# An antibody Fv against a methionine-bearing loop of At1g05835

A methionine in a loop rich in proline and cysteine is the landmark of this site on At1g05835, an uncharacterized protein from Arabidopsis thaliana. A second loop and a stretch of β-sheet lie alongside it.

Target sequence: AICEGKSSEPAVRQTQVKWREGKKFRVEVMNKCPMCPIINLRLKCQGFPQSLVDPTFLRVLSSSAGNCVVNDGLPLSPMQTLSFNYSNTHQFALRPLSWSFQCE

Starting heavy and light variable domains: VH: EVQLVQSGAEVKKPGESLKISCKGSGYTFTSYWIGWVRQMPGKGLEWMGDIIPRISYTTYSEKFKVQVTISADKSISTAYLQWSSLKASDTAMYYCARINYYDGDNYIFAFDYWGQGTLVTVSS VL: DIVMTQTPLSLSVTPGQPASISCRSSQSFEDSFGNTYLHWYLQKPGQSPQLLIYKISNRASGVPDRFSGSGSGTDFTLKISRVEAEDVGVYYCSQFYNRLWTFGQGTKVEIK

Predicted structure:
Amino acid sequence: AICEGKSSEPAVRQTQVKWREGKKFRVEVMNKCPMCPIINLRLKCQGFPQSLVDPTFLRVLSSSAGNCVVNDGLPLSPMQTLSFNYSNTHQFALRPLSWSFQCE
Amino acid sequence: EVQLVQSGAEVKKPGESLKISCKGSGYTFTSYWIGWVRQMPGKGLEWMGDIIPRISYTTYSEKFKVQVTISADKSISTAYLQWSSLKASDTAMYYCARINYYDGDNYIFAFDYWGQGTLVTVSS
Amino acid sequence: DIVMTQTPLSLSVTPGQPASISCRSSQSFEDSFGNTYLHWYLQKPGQSPQLLIYKISNRASGVPDRFSGSGSGTDFTLKISRVEAEDVGVYYCSQFYNRLWTFGQGTKVEIK
Repeated sequence: AICEGKSSEPAVRQTQVKWREGKKFRVEVMNKCPMCPIINLRLKCQGFPQSLVDPTFLRVLSSSAGNCVVNDGLPLSPMQTLSFNYSNTHQFALRPLSWSFQCE
Repeated sequence: EVQLVQSGAEVKKPGESLKISCKGSGYTFTSYWIGWVRQMPGKGLEWMGDIIPRISYTTYSEKFKVQVTISADKSISTAYLQWSSLKASDTAMYYCARINYYDGDNYIFAFDYWGQGTLVTVSS
Repeated sequence: DIVMTQTPLSLSVTPGQPASISCRSSQSFEDSFGNTYLHWYLQKPGQSPQLLIYKISNRASGVPDRFSGSGSGTDFTLKISRVEAEDVGVYYCSQFYNRLWTFGQGTKVEIK
């Protein structure tokens, strides 16, 4: 069925934004499904503090368990990228944890 | 052979409604997106929006978002563009085009086949 | 929104001579896959547009090899190695990024 394979896993990309002292990271979260919105997207976000990001982009449900909600679980359109920044001395690992495609 | 056949030219007055059609054939209609592109007289191409017919999911250019409605009836392989109240500034050629998003190996997102165009003339 | 700017806007070419059209974007538009969805279309007089080159350098089916595309980042070029009479028309570049398409303003190619 549509977007059931591993290739449809949402993409998370982080890049360091250029500064004279480069301590800012841009996060891009992309729905890779060309046919269906993605909903209830969660990231593994071990140790990520809520204070670094507006909760409407990324809400920390459990820092210790590494469970964060993207876009309050609201839909991202097919091929849409949601972007936000955070500032920290280190880059946090952010990887897809769970998601659903709304193909109906 | 892949074809997109659009409804015929329209001459309308301001305030009237209009729905034009784009019928696809020679391919699996629900395996592709359909985009609508405006070309004002003597001007270039403007993307208006697109639809994913399989799930009736539409996306609009911000410029056209409140001006038109895009829809599709997948049971007859047809996409539609409609206005509830036409303006003289809507006078243009309107193209539908098939969007090839994926070729089996790679994402593409190109308008690979185009309809013949529907000329809409709105004058008082 | 990403702005696509074409130069020149008009080009007059002697048959058999090369032609080159530039398309520049206001920012890079590589997606998370690493793809740059830069395409070229030709609209011959009185006709619908037709896909010519997709993803920078890939020729669409039936397109002669005198057409080639190249570029990276924000700068892209369409070249016609030897212009023929059937190549007259308006050439458009386009991009797709984050669910949006934009077109360049077009380059009209005529025969001298």

Numbering runs sequentially along each chain and follows no antibody convention. All structures and binding outcomes here are computational estimates, and none has been measured.

At the start, the heavy chain gathers around target Pro34, Met35, Pro37 and Pro78. The light chain meets the strands at target Arg13, Met30 and Thr81, and both chains touch target Met79. This design is our first lead.

## Round 1: heavy-chain Trp33Val and light-chain Ser32Val

In this variant, the binder's predicted hold on the target is weaker, so the current lead stands. In CDR-H1, Trp33 lies against target Pro34 and hydrogen-bonds to its backbone, whereas valine has no side-chain donor and only grazes Met35. In CDR-L1, Val32 adds target Ala11, Arg13 and Glu28 to serine's contact with Met30. Losing the indole may outweigh that gain, though the pair does not separate the effects.

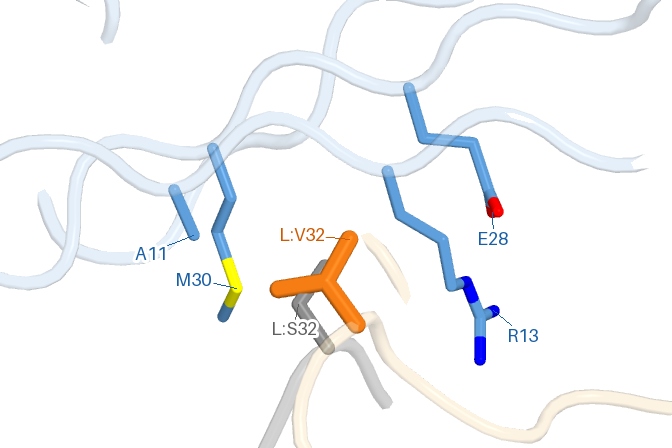
Light-chain Ser32Val near target Ala11, Arg13, Glu28 and Met30, with the old side chain gray, the new one orange and the target's residues blue. Only one of the repeated predictions is pictured each time, with dashes for its possible hydrogen bonds; some don't hold up in repeat predictions, and the text doesn't count them.

## Round 2: heavy-chain Arg54Tyr and light-chain Arg99Gly

Computed affinity following these changes turns out about the same, and neither is kept. In CDR-H2, Tyr54 holds on to target Ile2 but lets go of Met35. In CDR-L3, glycine gives up arginine's hydrogen bond to the backbone of target Pro78. Either these arginine contacts are worth little, or something offsets their loss.

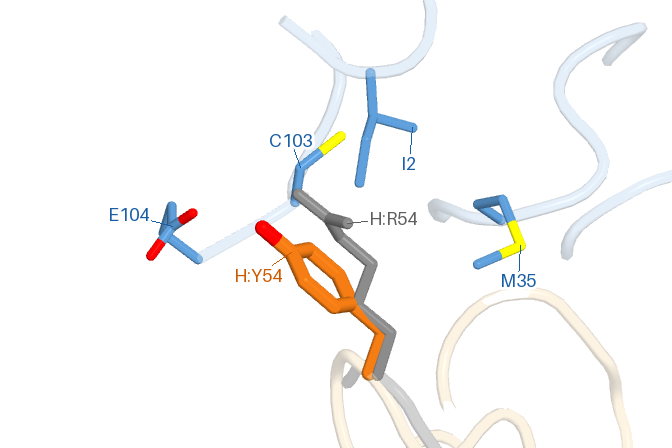
Heavy-chain Arg54Tyr with target Ile2, Met35, Cys103 and Glu104.

## Round 3: heavy-chain Ile52Phe, light-chain Asp31Tyr and Asn98His

There is reason to expect that this trio makes binding far weaker, and it is dropped. In the current lead, heavy-chain Ile52 touches target Met35 and Pro78, light-chain Asp31 meets target Arg13 and Met30, and light-chain Asn98 bonds to target Thr81. All three become bulkier rings, which could crowd the interface, but the variant cannot be placed reliably enough to assign blame.

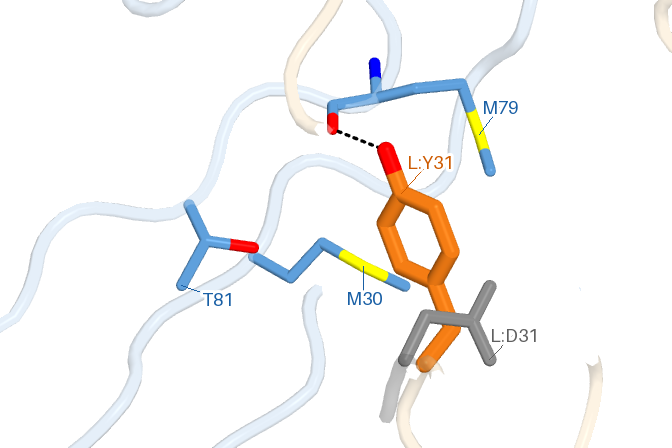
Light-chain Asp31Tyr with target Met30, Met79 and Thr81.

## Round 4: heavy-chain Thr30Leu

With Thr30Leu, the modelled hold on the target is essentially unchanged, so threonine stays. Both side chains merely brush target Met35 from CDR-H1, and leucine's extra hydrophobic surface apparently finds nothing to bury itself against.

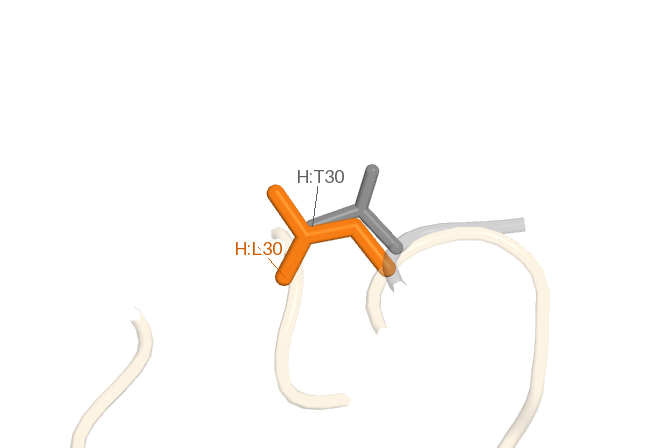
Heavy-chain Thr30Leu, with no target residue near enough to draw.

## Round 5: heavy-chain Tyr57Leu

Predicted affinity following Tyr57Leu turns out higher, and the variant becomes the current lead. The CDR-H2 tyrosine rests on target Pro37, Ser77 and Pro78 and hydrogen-bonds to Ser77. Leucine gives up the serine but keeps both prolines, while heavy-chain Ile55 also reaches target Pro37. A compact aliphatic side chain seems to suit these nonpolar rings well enough to make the hydrogen bond expendable.

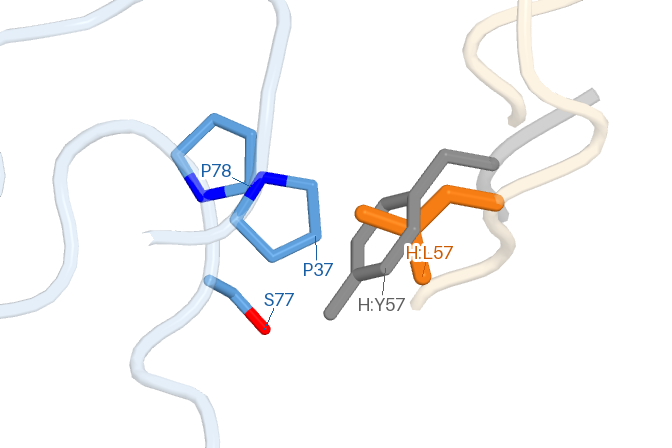
Heavy-chain Tyr57Leu with target Pro37, Ser77 and Pro78.

## Round 6: heavy-chain Trp33Gln and Arg54Leu

These changes probably weaken predicted binding, and neither is carried forward. Gln33 preserves the hydrogen bond to the backbone of target Pro34 but lacks tryptophan's packing there. Leu54 only skims target Ile2, Cys103 and Glu104, where arginine lies along Ile2 and Met35. Reduced packing at either position could be responsible.

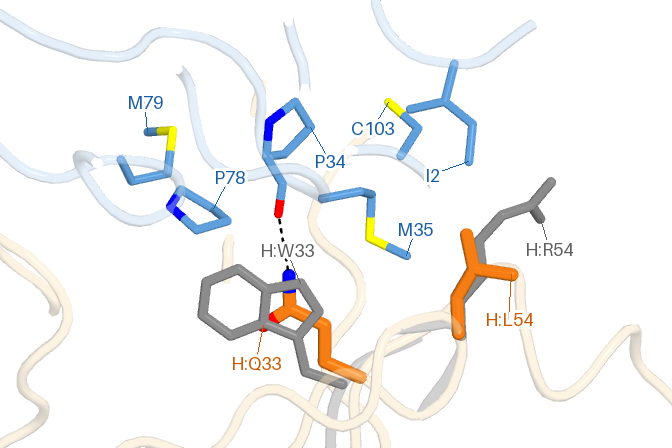
Heavy-chain Trp33Gln and Arg54Leu with target Ile2, Pro34, Met35, Pro78, Met79 and Cys103.

## Round 7: heavy-chain Thr30Val and Tyr101Phe

In this variant, the binder's computed grip is much the same, and the current lead remains. Val30 is as peripheral as threonine. In CDR-H3, Phe101 covers target Pro34 and Met35 just as tyrosine does, which suggests that the ring makes the contact and the hydroxyl adds little.

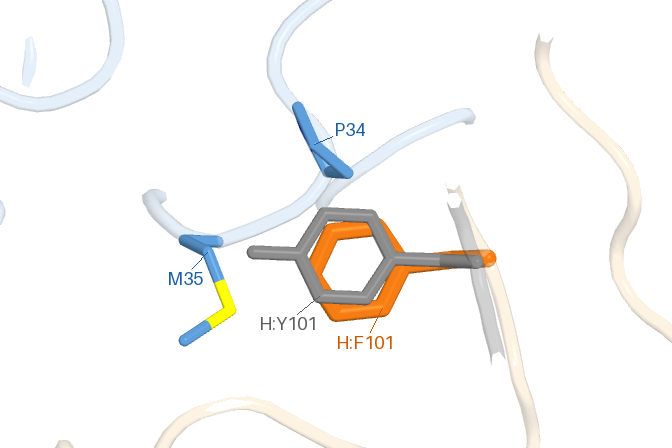
Heavy-chain Tyr101Phe with target Pro34 and Met35.

## Round 8: light-chain Asp31Gln and Arg99Ile

Modelled affinity following this pair comes out higher, and both changes enter the current lead. Gln31 leaves target Met30 and bonds through its own backbone to Arg13. Nearby, light-chain Phe33 exchanges target Lys32 for Ala11, Val12 and Arg13. Ile99 keeps only target Gln80, shedding arginine's hydrogen bond to Pro78 and its packing with Pro78 and Met79. The gain may reflect better seating of CDR-L1 on the sheet, the removal of two charges that are costly to bury, or both.

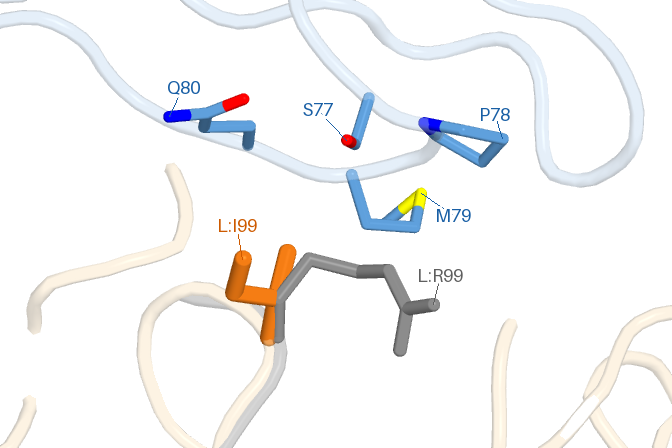
Light-chain Arg99Ile with target Ser77, Pro78, Met79 and Gln80.

## Round 9: heavy-chain Ser31Asp, light-chain Gln31Asp and Ile99Arg

We can expect weaker binding from this combination, so it is set aside. Heavy-chain Asp31, like serine, hardly reaches target Met35. Light-chain Arg99 spreads over target Ser77 to Gln80 and recovers its hydrogen bond. Light-chain Asp31 returns to target Met30, and its neighbour Phe33 loses target Ala11, Val12 and Arg13. Arginine's broader footprint apparently does not make up for the costs of this combination.

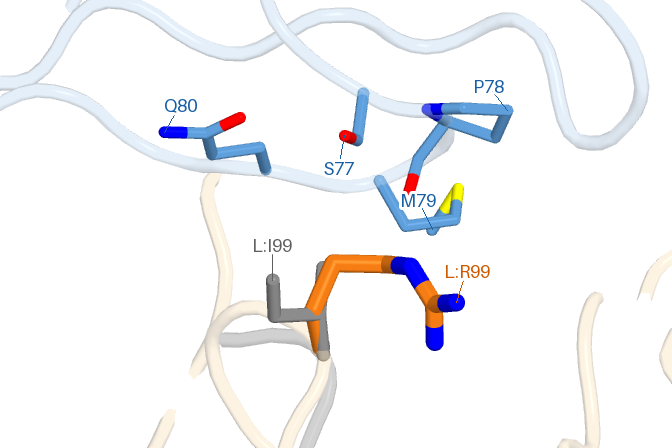
Light-chain Ile99Arg with target Ser77, Pro78, Met79 and Gln80.

## Round 10: light-chain Gln31Asp

With Gln31Asp alone, the predicted hold is slightly weaker, and glutamine stays. Both residues make the backbone hydrogen bond to target Arg13, so that bond does not distinguish them. Aspartate again settles on target Met30 as light-chain Phe33 leaves target Ala11, Val12 and Arg13. Glutamine's modest advantage may therefore come from how it positions that ring.

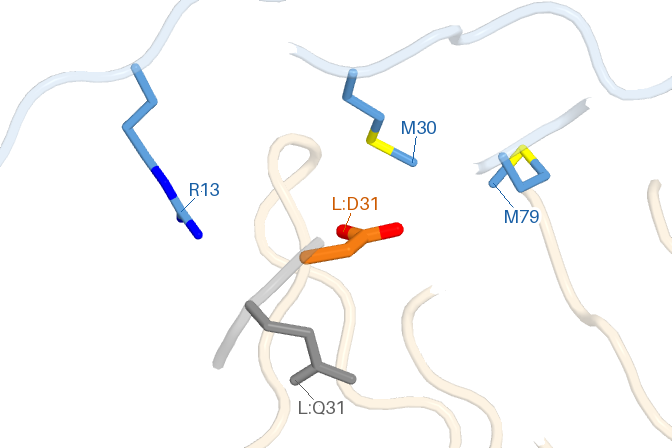
Light-chain Gln31Asp with target Arg13, Met30 and Met79.

## Round 11: heavy-chain Ser31Asp, light-chain Asn35Asp and Ala60Phe

Computed affinity after these changes turns out slightly higher, and all three join the current lead. Heavy-chain position 31 still only grazes target Met35. Light-chain positions 35, in CDR-L1, and 60, in CDR-L2, have no persistent contact with the target before or after. The contacts do not explain this small gain.

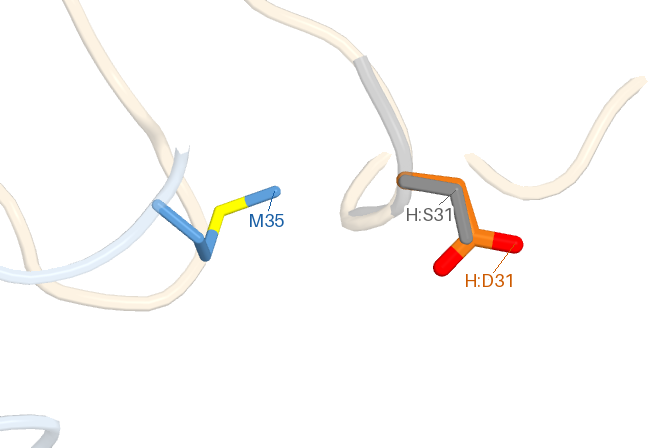
Heavy-chain Ser31Asp with target Met35.

## Round 12: heavy-chain Thr30Ile

Thr30Ile is expected to make binding neither appreciably stronger nor weaker, and it is not adopted. Isoleucine stays at the fringe of target Met35, as threonine, leucine and valine do. The position seems too remote for added hydrophobicity to pay.

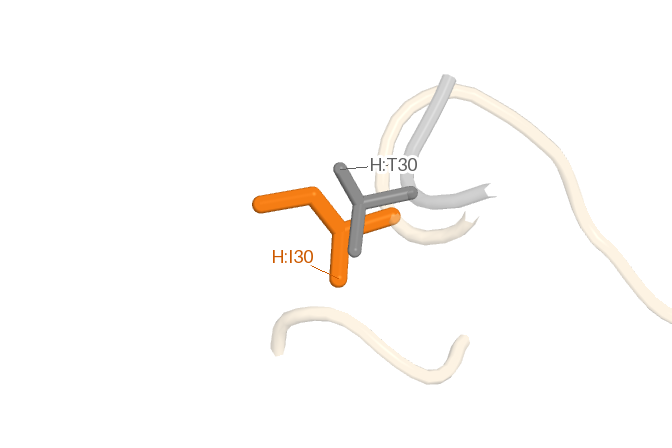
Heavy-chain Thr30Ile, with no target residue within drawing range.

## Round 13: heavy-chain Tyr107Ile

In the Tyr107Ile variant, the modelled hold is weaker, so tyrosine is retained. From CDR-H3, it hydrogen-bonds to the backbone of target Lys32 and touches both Pro34 and Met79, bridging the two target loops. Isoleucine makes no lasting contact, presumably because it has neither the reach nor the hydroxyl.

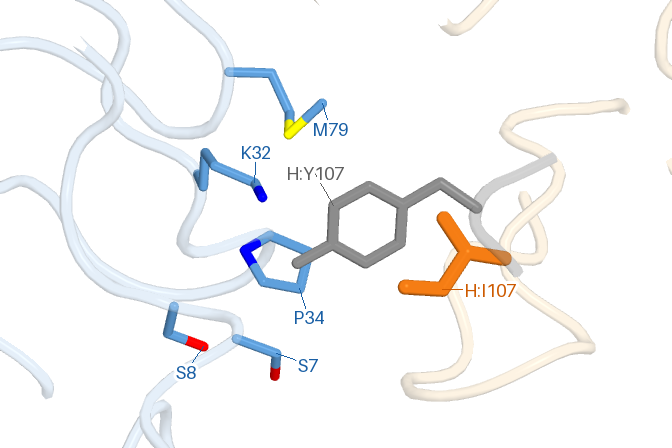
Heavy-chain Tyr107Ile with target Ser7, Ser8, Lys32, Pro34 and Met79.

## Round 14: heavy-chain Trp33Ile

Predicted affinity following Trp33Ile turns out far lower, and the change is discarded. In the current lead, tryptophan bonds to the backbone of target Pro34 and leans on Pro78. Isoleucine touches only target Met35, which heavy-chain Arg54 now loses. The indole's pairing of a donor with a broad flat face is the likely asset, a reading that also fits the valine and glutamine variants.

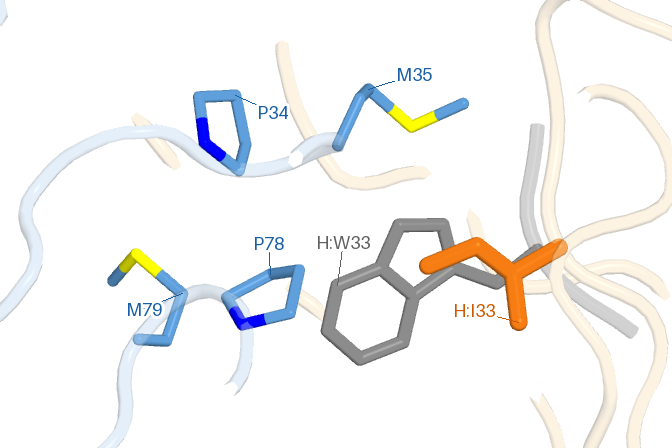
Heavy-chain Trp33Ile with target Pro34, Met35, Pro78 and Met79.

## Round 15: light-chain Gln31Asp and Ile99Gly

There is reason to expect far weaker binding from this pair, and the current lead stands. Aspartate keeps the backbone bond to target Arg13 but lacks the hydrogen bond that Gln31 now makes to target Arg26. Light-chain Phe33 again loses target Ala11 through Arg13, while Gly99 gives up target Gln80 and scarcely reaches Met79. Since Gln31Asp alone costs little in an earlier lead, glycine probably accounts for much of the drop, perhaps through lost packing or a looser CDR-L3.

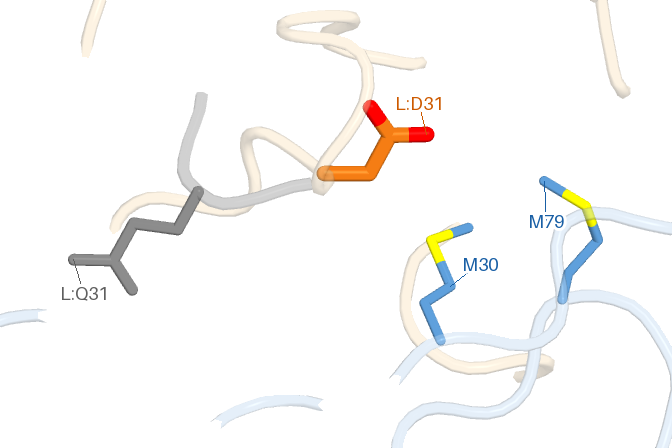
Light-chain Gln31Asp with target Met30 and Met79, the old binder superimposed on the new pose.

## Round 16: heavy-chain Ile52Trp

With Ile52Trp, the binder's computed hold is far weaker, so isoleucine stays. It sits between target Met35 and Pro78, whereas tryptophan contacts Met35, Cys36 and Cys103. Heavy-chain Trp33 loses its bond to target Pro34, and heavy-chain Arg54 loses target Ile2 and Met35. The large ring appears to displace its neighbours, as phenylalanine may also do in round 3.

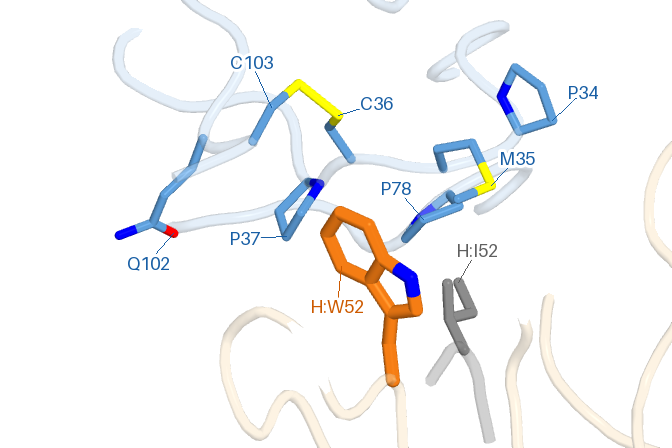
Heavy-chain Ile52Trp with target Pro34 through Pro37, Pro78, Gln102 and Cys103.

## Round 17: light-chain Asn98Tyr

Modelled affinity following Asn98Tyr turns out lower, and asparagine is kept. Tyrosine still touches target Thr81 but trades the hydrogen bond to its backbone for one to Glu28. Across the interface, heavy-chain Trp33, Arg54 and Ile55 lose target Pro78, Ile2 and Cys103 respectively. Accommodating the longer side chain in CDR-L3 may shift the whole Fv.

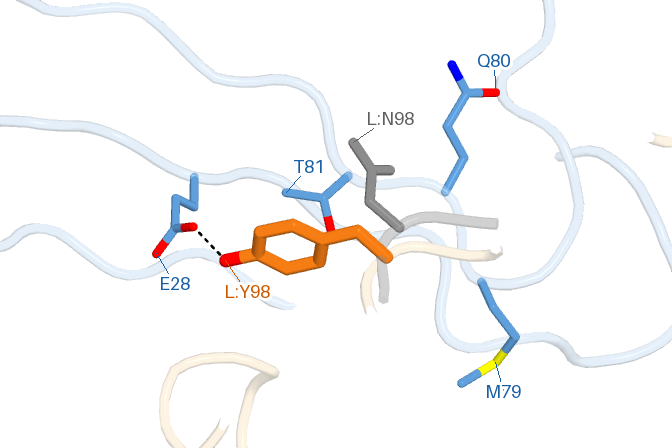
Light-chain Asn98Tyr with target Glu28, Met79, Gln80 and Thr81.

## The resulting design and what the target wants

The best design is the lead from round 11. It carries heavy-chain Ser31Asp and Tyr57Leu with light-chain Asp31Gln, Asn35Asp, Ala60Phe and Arg99Ile. Its interface is modelled with confidence, and it is predicted to bind far better than the starting Fv.

Final sequence: VH: EVQLVQSGAEVKKPGESLKISCKGSGYTFTDYWIGWVRQMPGKGLEWMGDIIPRISLTTYSEKFKVQVTISADKSISTAYLQWSSLKASDTAMYYCARINYYDGDNYIFAFDYWGQGTLVTVSS VL: DIVMTQTPLSLSVTPGQPASISCRSSQSFEQSFGDTYLHWYLQKPGQSPQLLIYKISNRFSGVPDRFSGSGSGTDFTLKISRVEAEDVGVYYCSQFYNILWTFGQGTKVEIK

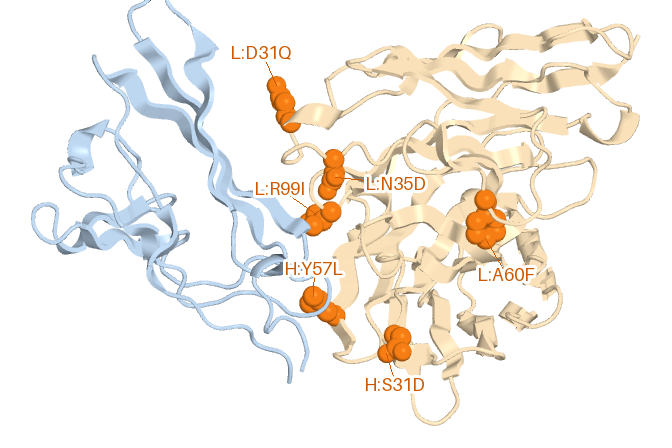
The whole final complex, with the target pale blue, the binder pale orange and the side chains that differ from the start as orange spheres.

On the heavy chain, the predictions favor aromatics that both pack against the target loops and hydrogen-bond to their backbone: Trp33 to target Pro34, and Tyr107 to target Lys32. Around target Met35, Pro37 and Pro78, they favor medium-sized aliphatics, namely Ile52 and Leu57. Either tyrosine or phenylalanine appears to serve at heavy-chain position 101.

On the light chain, they favor Gln31, with Phe33 spread over the target strands, the short amide of Asn98 at the backbone of target Thr81, and probably the uncharged bulk of Ile99 against target Gln80.

They argue against aliphatic replacements at heavy-chain 33 and 107, large rings at heavy-chain 52 and light-chain 98, and light-chain Asp31, particularly with glycine or arginine at 99. Extra hydrophobic bulk at heavy-chain 30 brings no predicted benefit. Throughout, a new contact is best judged alongside what the neighbouring residues lose to make room for it.